The target was an acyl carrier protein from Aquimarina: MENLLDEIAEIIAPIAECDIADVTPDVNLPNTLGVDSLRGLEIMVMIERKFKVKLSEERLQEMTTPKRIANMITEQL

The starting binder was a nanobody (VHH): QVQLQESGGGLVQPGGSLRLSCAASGSTSSIQNMGWYRQPPGKQREWVATIINGKIKEYADSVKGRFAISRDNAKNTVYLQMNDLKPEDTAVYYCNADTKSRESWGQGTQVTVSS

Predicted structure:
């Protein structure tokens, strides 16, 4: 069984075009990994599908680190 | 603004145990995650454990089964119980709290595992 942060990193790494080892729980997605708004939306869609949650496009600005994405997922559990 | 104060570090023999504490003060109702990071000598800071939304506990592979994170919401305090300590666990341990808009870090507490 995979932990939540590992599963989030598996989604982020290919979309951000980076090594999965660089997707640490606190890494800043826009500033460090260069995730723009388009790729941020792609990540959001993949998260919604994987975890069967609904994330508002308004909350895209909150998705700055994998830990914050994990928190958004767990709010709906 | 969240302030974090760590305690509980020290010198311990291999196989021993320590419990770290991190007391949060200030705007504590805004905290979404709390956790622990560590910086071994000469290395970059690395993630250890996080408690997400006060409920979900996640651990780095290197500490699974040996470390346990917990939170006492009444005291706004997060704990890291470290068992079966190894020399490679030697590091400065930092408490971290994450809100919607910012992270807060503690000052660090030294843990040294040596015979």
């Amino acid at each position: 069984m995979e932990n939540l942060l590992d599963e989030i990193a598996e989604i982020i790494a290919p979309i951000a075009e980076c090594d999965i080892a660089d997707v640490t729980p606190d890494v800043n997605l826009p500033n460090t990994l260069g995730v723009d708004s388009l790729r941020g939306l792609e990540i959001m869609v993949m998260i919604e599908r994987k975890f069967k949650v609904k994330l508002s496009e308004e909350r895209l600005q909150e998705m700055t680190t994998p830990k914050r994405i994990a928190n958004m997922i767990t709010e709906q559990l | 603004q969240v302030q974090l104060q760590e305690s509980g570090g020290g010198l311990v023999q291999p196989g021993g145990s320590l419990r770290l504490s991190c007391a949060a003060s200030g705007s504590t109702s805004s905290i979404q995650n709390m956790g622990w990071y560590r910086q071994p000598p000469g290395k970059q800071r690395e993630w250890v454990a996080t408690i997400i939304n006060g409920k979900i506990k996640e651990y780095a592979d290197s500490v699974k089964g040996r470390f346990a994170i917990s939170r006492d919401n009444a005291k706004n305090t997060v704990y890291l119980q470290m068992n079966d300590l190894k020399p490679e666990d030697t590091a400065v341990y930092y408490c971290n709290a994450d809100t919607k808009s910012r992270e807060s870090w503690g000052q660090g507490t030294q843990v040294t595992v040596s015979s």

Residues are numbered sequentially along each chain, not by an antibody scheme. All structures were modelled, and every effect on binding was predicted by a computational interface score rather than measured.

The site comprised the target's helix from Lys67 to Glu75, its N-terminal segment, and its loop at Pro25 and Asp26. The binder's Gln32 (CDR1), Ile52 and Ile56 (CDR2) lay against the helix, while Asn96, Asp98 and Glu103 (CDR3) engaged target Lys67 and Arg68. Binder Glu58 (CDR2) met the N-terminal segment, and framework residues Tyr37 and Trp47 covered the loop.

Each candidate carried mutations in the best binder so far, called the reference.

## Candidate 1: Gln32Met and Glu58Ala

The combination of Gln32Met and Glu58Ala was inferior to the starting binder by the score. Gln32 had rested on target Asn71, while Glu58 had contacted target Asn3 through Leu5 and hydrogen-bonded to the Leu4 backbone. The candidate could not be placed reliably on the target, and neither mutation could be blamed alone.

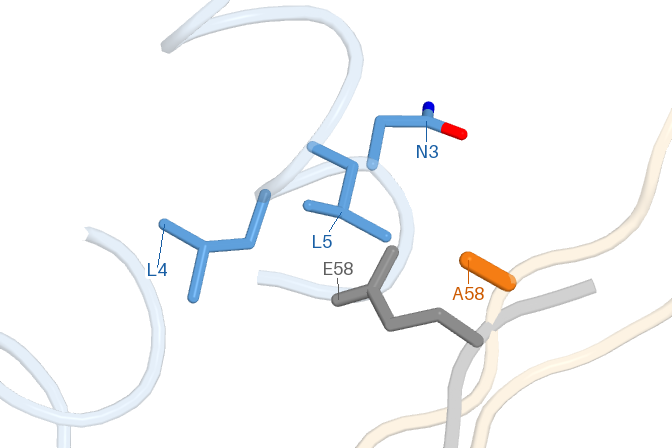
Glu58Ala beside target Asn3, Leu4 and Leu5, with the old side chain gray, the new one orange and target residues blue. Here and below, any dashes link polar atoms that lie close in one sampled model; the discussion ignores those that don't recur across predictions.

## Candidate 2: Asn33Ser

Asn33Ser, in CDR1, also scored as inferior. Asn33 had only grazed target Lys67 and Asn71, and the candidate's binding arrangement was uncertain, so contacts did not explain the decline.

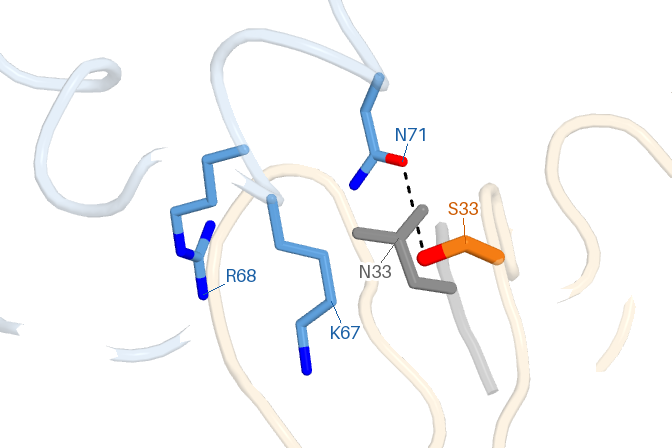
Asn33Ser with target Lys67, Arg68 and Asn71.

## Candidate 3: Asp98Gln

Asp98Gln gave a candidate inferior to the reference. No dependable complex emerged, but neutral glutamine could not have retained the aspartate's salt bridge to target Arg68, a plausible cause of the loss.

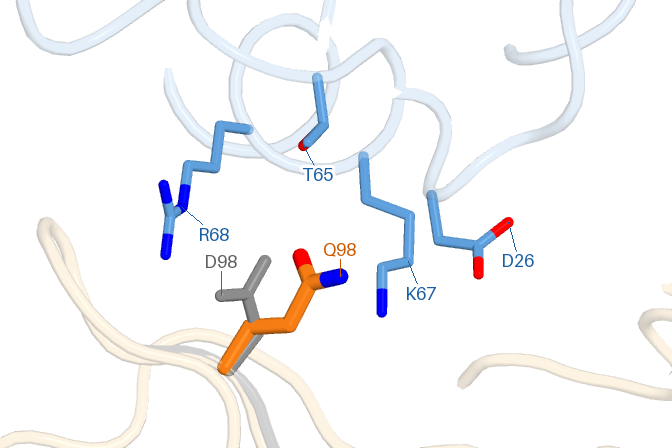
Asp98Gln laid onto the earlier design's pose, with target Asp26, Thr65, Lys67 and Arg68.

## Candidate 4: Glu58Gln

Glu58Gln was far superior by the score and became the reference. Glutamate had hydrogen-bonded to the target backbone at Leu4; glutamine bonded to it at Met1, Glu2, Leu4 and Leu5, while staying against both leucines. An amide can donate hydrogen bonds as well as accept them, which probably suited this exposed backbone better than a carboxylate. Binder Asn33 and Asn53 also gained hydrogen bonds to target Asn71.

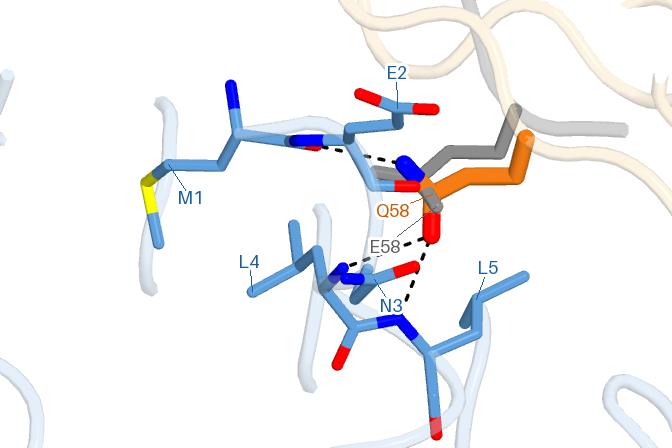
Glu58Gln beside target residues Met1 through Leu5.

## Candidate 5: Ile52Phe and Lys100Arg

Together, Ile52Phe and Lys100Arg proved superior to the Gln58 reference, and both were carried forward. Where isoleucine had touched target Ala70 and Asn71, the larger ring also reached Leu5, Lys67 and Thr74. Arg100, in CDR3, added a salt bridge to target Glu62 but remained near the like-charged Arg59. Either mutation could have supplied the gain.

Elsewhere, binder Gln32 gained hydrogen bonds to target Asn71 and Glu75, as did binder Tyr37 to target Asp26, while binder Asn53 let go of Asn71.

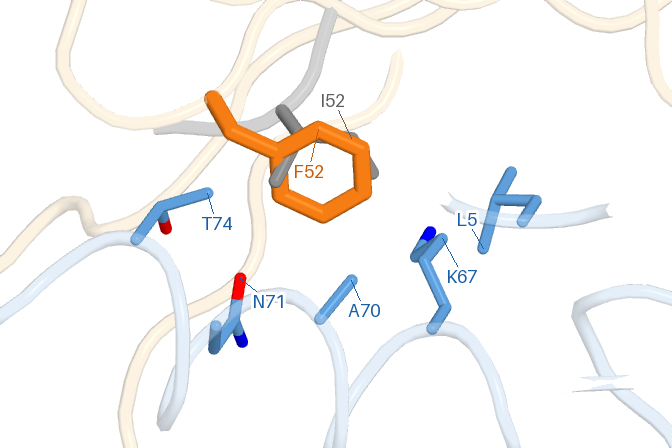
Ile52Phe among target Leu5, Lys67, Ala70, Asn71 and Thr74.

## Candidate 6: Asn96Pro

By the score, Asn96Pro was greatly inferior to the new reference. The hydrogen bond to target Lys67 disappeared, proline made no consistent contact, and binder Asp98 no longer lay against that lysine. Proline's constrained backbone may also have disturbed CDR3.

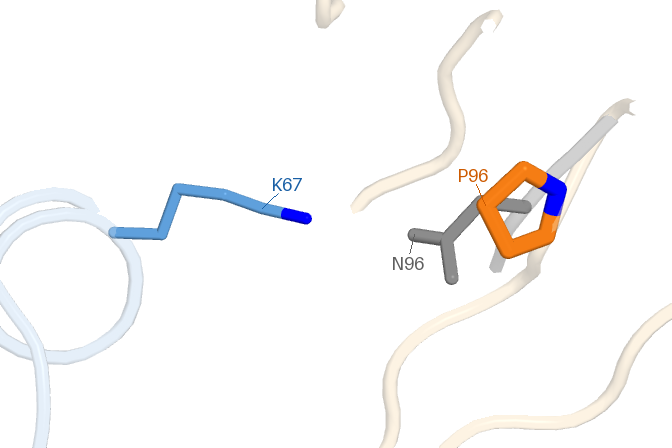
Asn96Pro next to target Lys67.

## Candidate 7: Lys57Thr

Lys57Thr, in CDR2, left the score essentially unchanged and was not kept. Both side chains merely brushed target Met1 and Glu2. Binder Phe52 lost contact with target Leu5 at no evident cost.

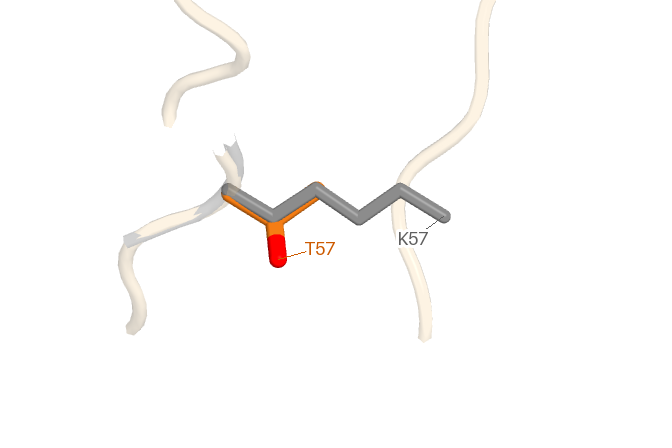
Lys57Thr, with no target residue near enough to be drawn.

## Candidate 8: Phe52Leu and Asp98Leu

The candidate carrying Phe52Leu and Asp98Leu was far inferior. Of the ring's target contacts, Leu52 retained only Thr74. Leu98 touched target Arg68 but gave up the salt bridge to it and the hydrogen bond to target Asn71, which also lost its bond with binder Asn33. Reduced packing and lost polar pairing may both have contributed.

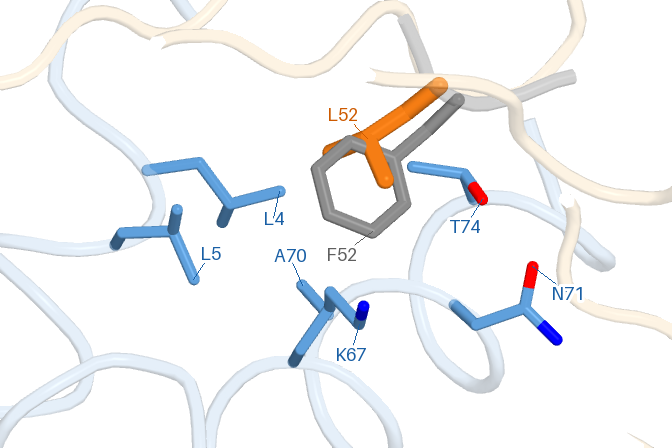
Phe52Leu with target Leu4, Leu5, Lys67, Ala70, Asn71 and Thr74.

## Candidate 9: Asn33Ser

Asn33Ser, now made alongside Gln58, Phe52 and Arg100, was superior by the score and became the reference. Serine preserved the hydrogen bond to target Asn71. Binder Thr50 and Asn53 gained packing against target Lys67 and Thr74, respectively, and binder Asp98 exchanged packing on Lys67 for a salt bridge. Binder Glu103 no longer sat close to the like-charged target Asp26, although binder Gln32 lost its bond to Asn71.

The smaller side chain may have let its neighbours settle more favorably. Since the same mutation had been inferior in the starting binder, its value evidently depended on the surrounding sequence.

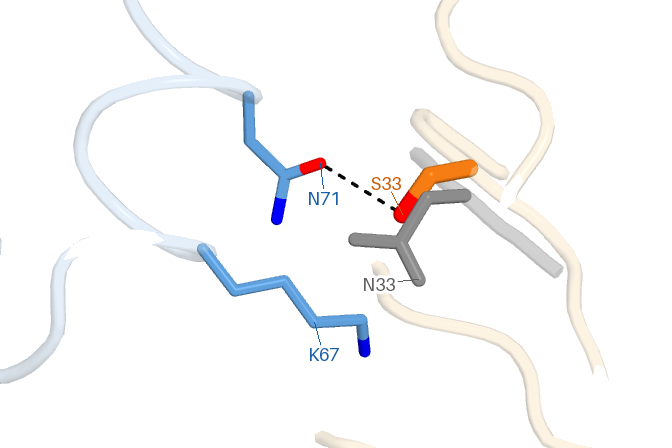
Asn33Ser beside target Lys67 and Asn71.

## Candidate 10: Gln58Lys

Gln58Lys was inferior to the Ser33 reference by a wide margin. Lysine lay along target Glu2 through Leu5 but kept a backbone hydrogen bond only to Glu2, and binder Thr50 left target Lys67. A side chain that only donates hydrogen bonds apparently could not replace the amide.

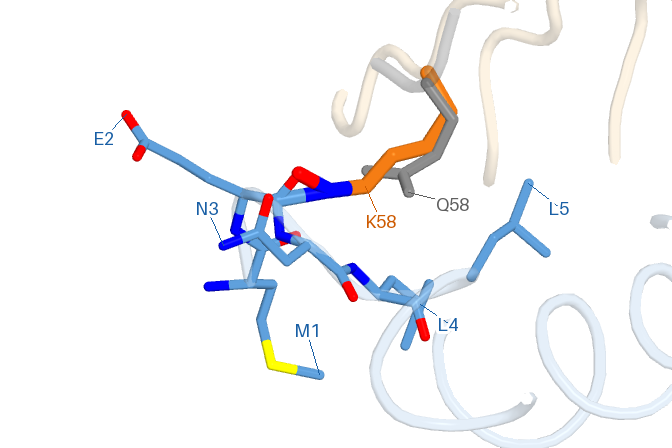
Gln58Lys with target residues Met1 through Leu5.

## Candidate 11: Phe52Arg and Asn96Asp

Pairing Phe52Arg with Asn96Asp produced a far inferior score. Charges replaced both the ring lying on the target helix and the neutral partner of target Lys67. The modelled complex was too uncertain to reveal new contacts, and the two effects could not be separated.

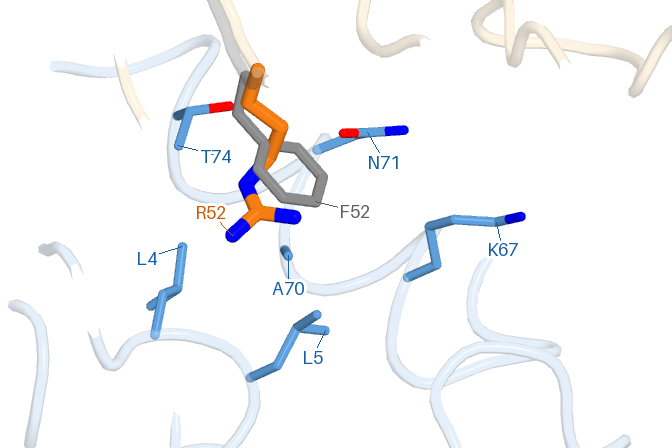
Phe52Arg with target Leu4, Leu5, Lys67, Ala70, Asn71 and Thr74.

## Candidate 12: Asn96Trp

The score rated Asn96Trp far inferior. Tryptophan pressed against target Lys67 without the former hydrogen bond, and that lysine lost its contact with binder Thr50 and its salt bridge to binder Asp98. The backbone of binder Thr99 also released target Arg68. The bulky ring probably crowded this polar network.

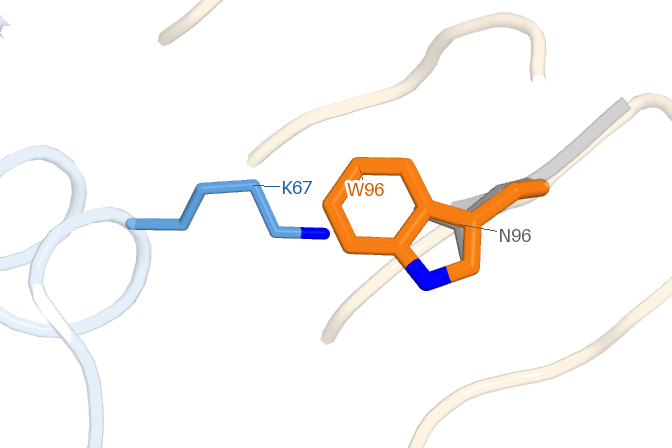
Asn96Trp next to target Lys67.

## Candidate 13: Gln58Ile

With Gln58Ile, the binder was inferior to the reference. Isoleucine contacted target Asn3, Leu4 and Leu5 but formed no hydrogen bonds to their backbone, suggesting that nonpolar contact alone could not match glutamine.

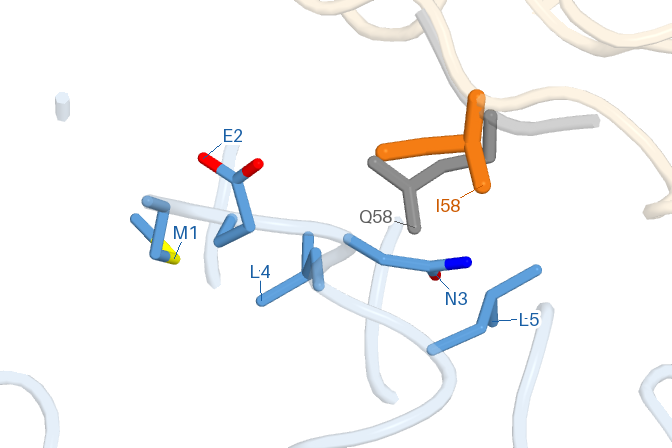
Gln58Ile beside target residues Met1 through Leu5.

## Candidate 14: Asn53Pro

Asn53Pro, in CDR2, was inferior by the score. Proline touched target Thr74 and Glu75 but lacked asparagine's hydrogen bond to the Thr74 backbone. Wider shifts may also have mattered: target Lys67 lost binder Thr50 and switched its salt bridge from binder Asp98 to Glu103, which again approached target Asp26.

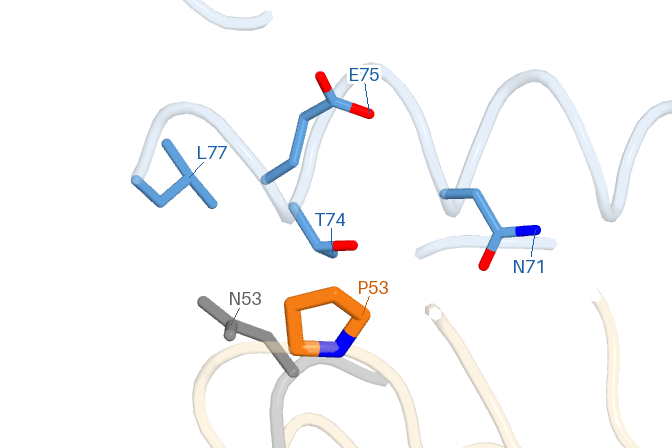
Asn53Pro with target Asn71, Thr74, Glu75 and Leu77.

## Candidate 15: Glu103Trp

Glu103Trp scored as inferior. Glutamate had only skimmed target Arg68, and tryptophan made similarly faint contact with Arg68 and Asp26. The cost may have been indirect, since target Lys67 lost its packing with binder Thr50 and its salt bridge to binder Asp98.

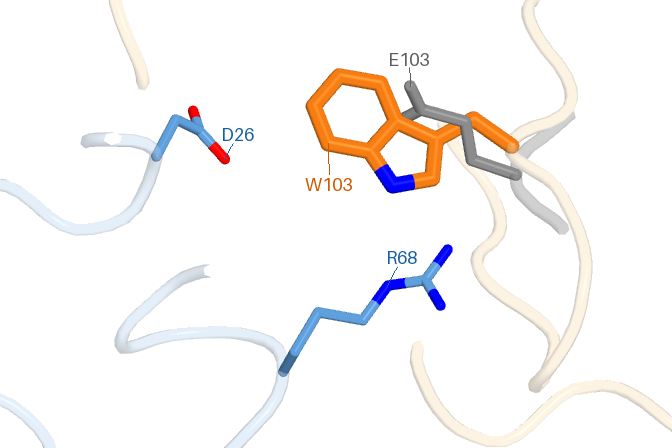
Glu103Trp near target Asp26 and Arg68.

## Candidate 16: Arg102Met

Arg102Met, in CDR3, was about level with the reference and was not adopted. Both residues hydrogen-bonded to target Arg68 through their own backbone, which likely made the side chain unimportant.

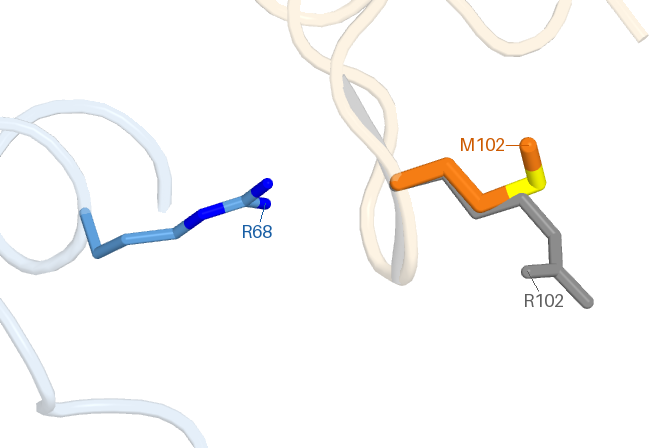
Arg102Met beside target Arg68.

## Candidate 17: Arg102Lys

Arg102Lys likewise made no appreciable difference, and the reference stood. The backbone bond to target Arg68 thus persisted with or without a positive side chain.

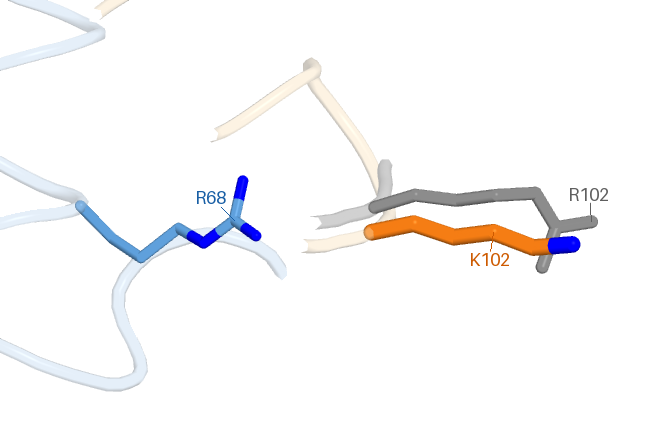
Arg102Lys beside target Arg68.

## Candidate 18: Lys57Arg

Lys57Arg was comparable to the reference by the score and was not retained. Like lysine, arginine scarcely reached target Glu2, consistent with a position at the edge of the interface.

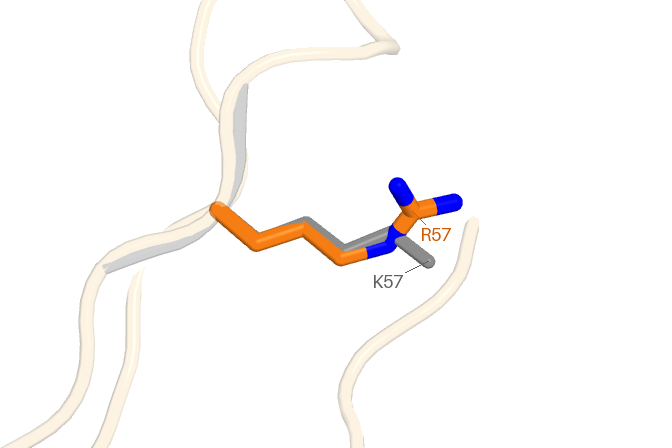
Lys57Arg, with no target residue close enough to show.

## The final design

Candidate 9 was the best overall. It carried Asn33Ser, Ile52Phe, Glu58Gln and Lys100Arg, was far superior to the starting binder by the score, and had a confidently predicted interface.

Its sequence was: QVQLQESGGGLVQPGGSLRLSCAASGSTSSIQSMGWYRQPPGKQREWVATIFNGKIKQYADSVKGRFAISRDNAKNTVYLQMNDLKPEDTAVYYCNADTRSRESWGQGTQVTVSS

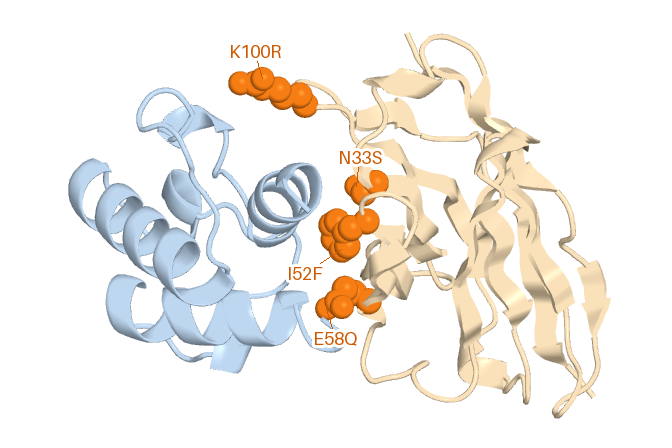
The final complex, with the target pale blue, the binder pale orange and side chains that differ from the start as orange spheres.

At the target's N-terminal backbone, the predictions favored a neutral side chain that both donates and accepts hydrogen bonds. Glutamine at binder position 58 gave the largest gain and outscored glutamate, lysine and isoleucine.

Along the target helix, they favored a broad aromatic surface at binder position 52, a hydrogen-bonding asparagine at 53 and, once the other mutations were present, a small polar serine at 33. The benefit of Phe52 was never separated from that of Arg100, which paired with target Glu62. Around target Lys67 and Arg68, the preferred binder residues were compact and polar, with an amide at 96 and a carboxylate at 98. Binder Tyr37, Trp47 and Ile56 supplied further contacts but were not varied.

Binder positions 57 and 102 tolerated the substitutions tried without benefiting. The predictions argued against proline at 53 or 96, tryptophan at 96 or 103, removing the charge at 98, and exchanging the hydrogen bonds at 58 for packing alone.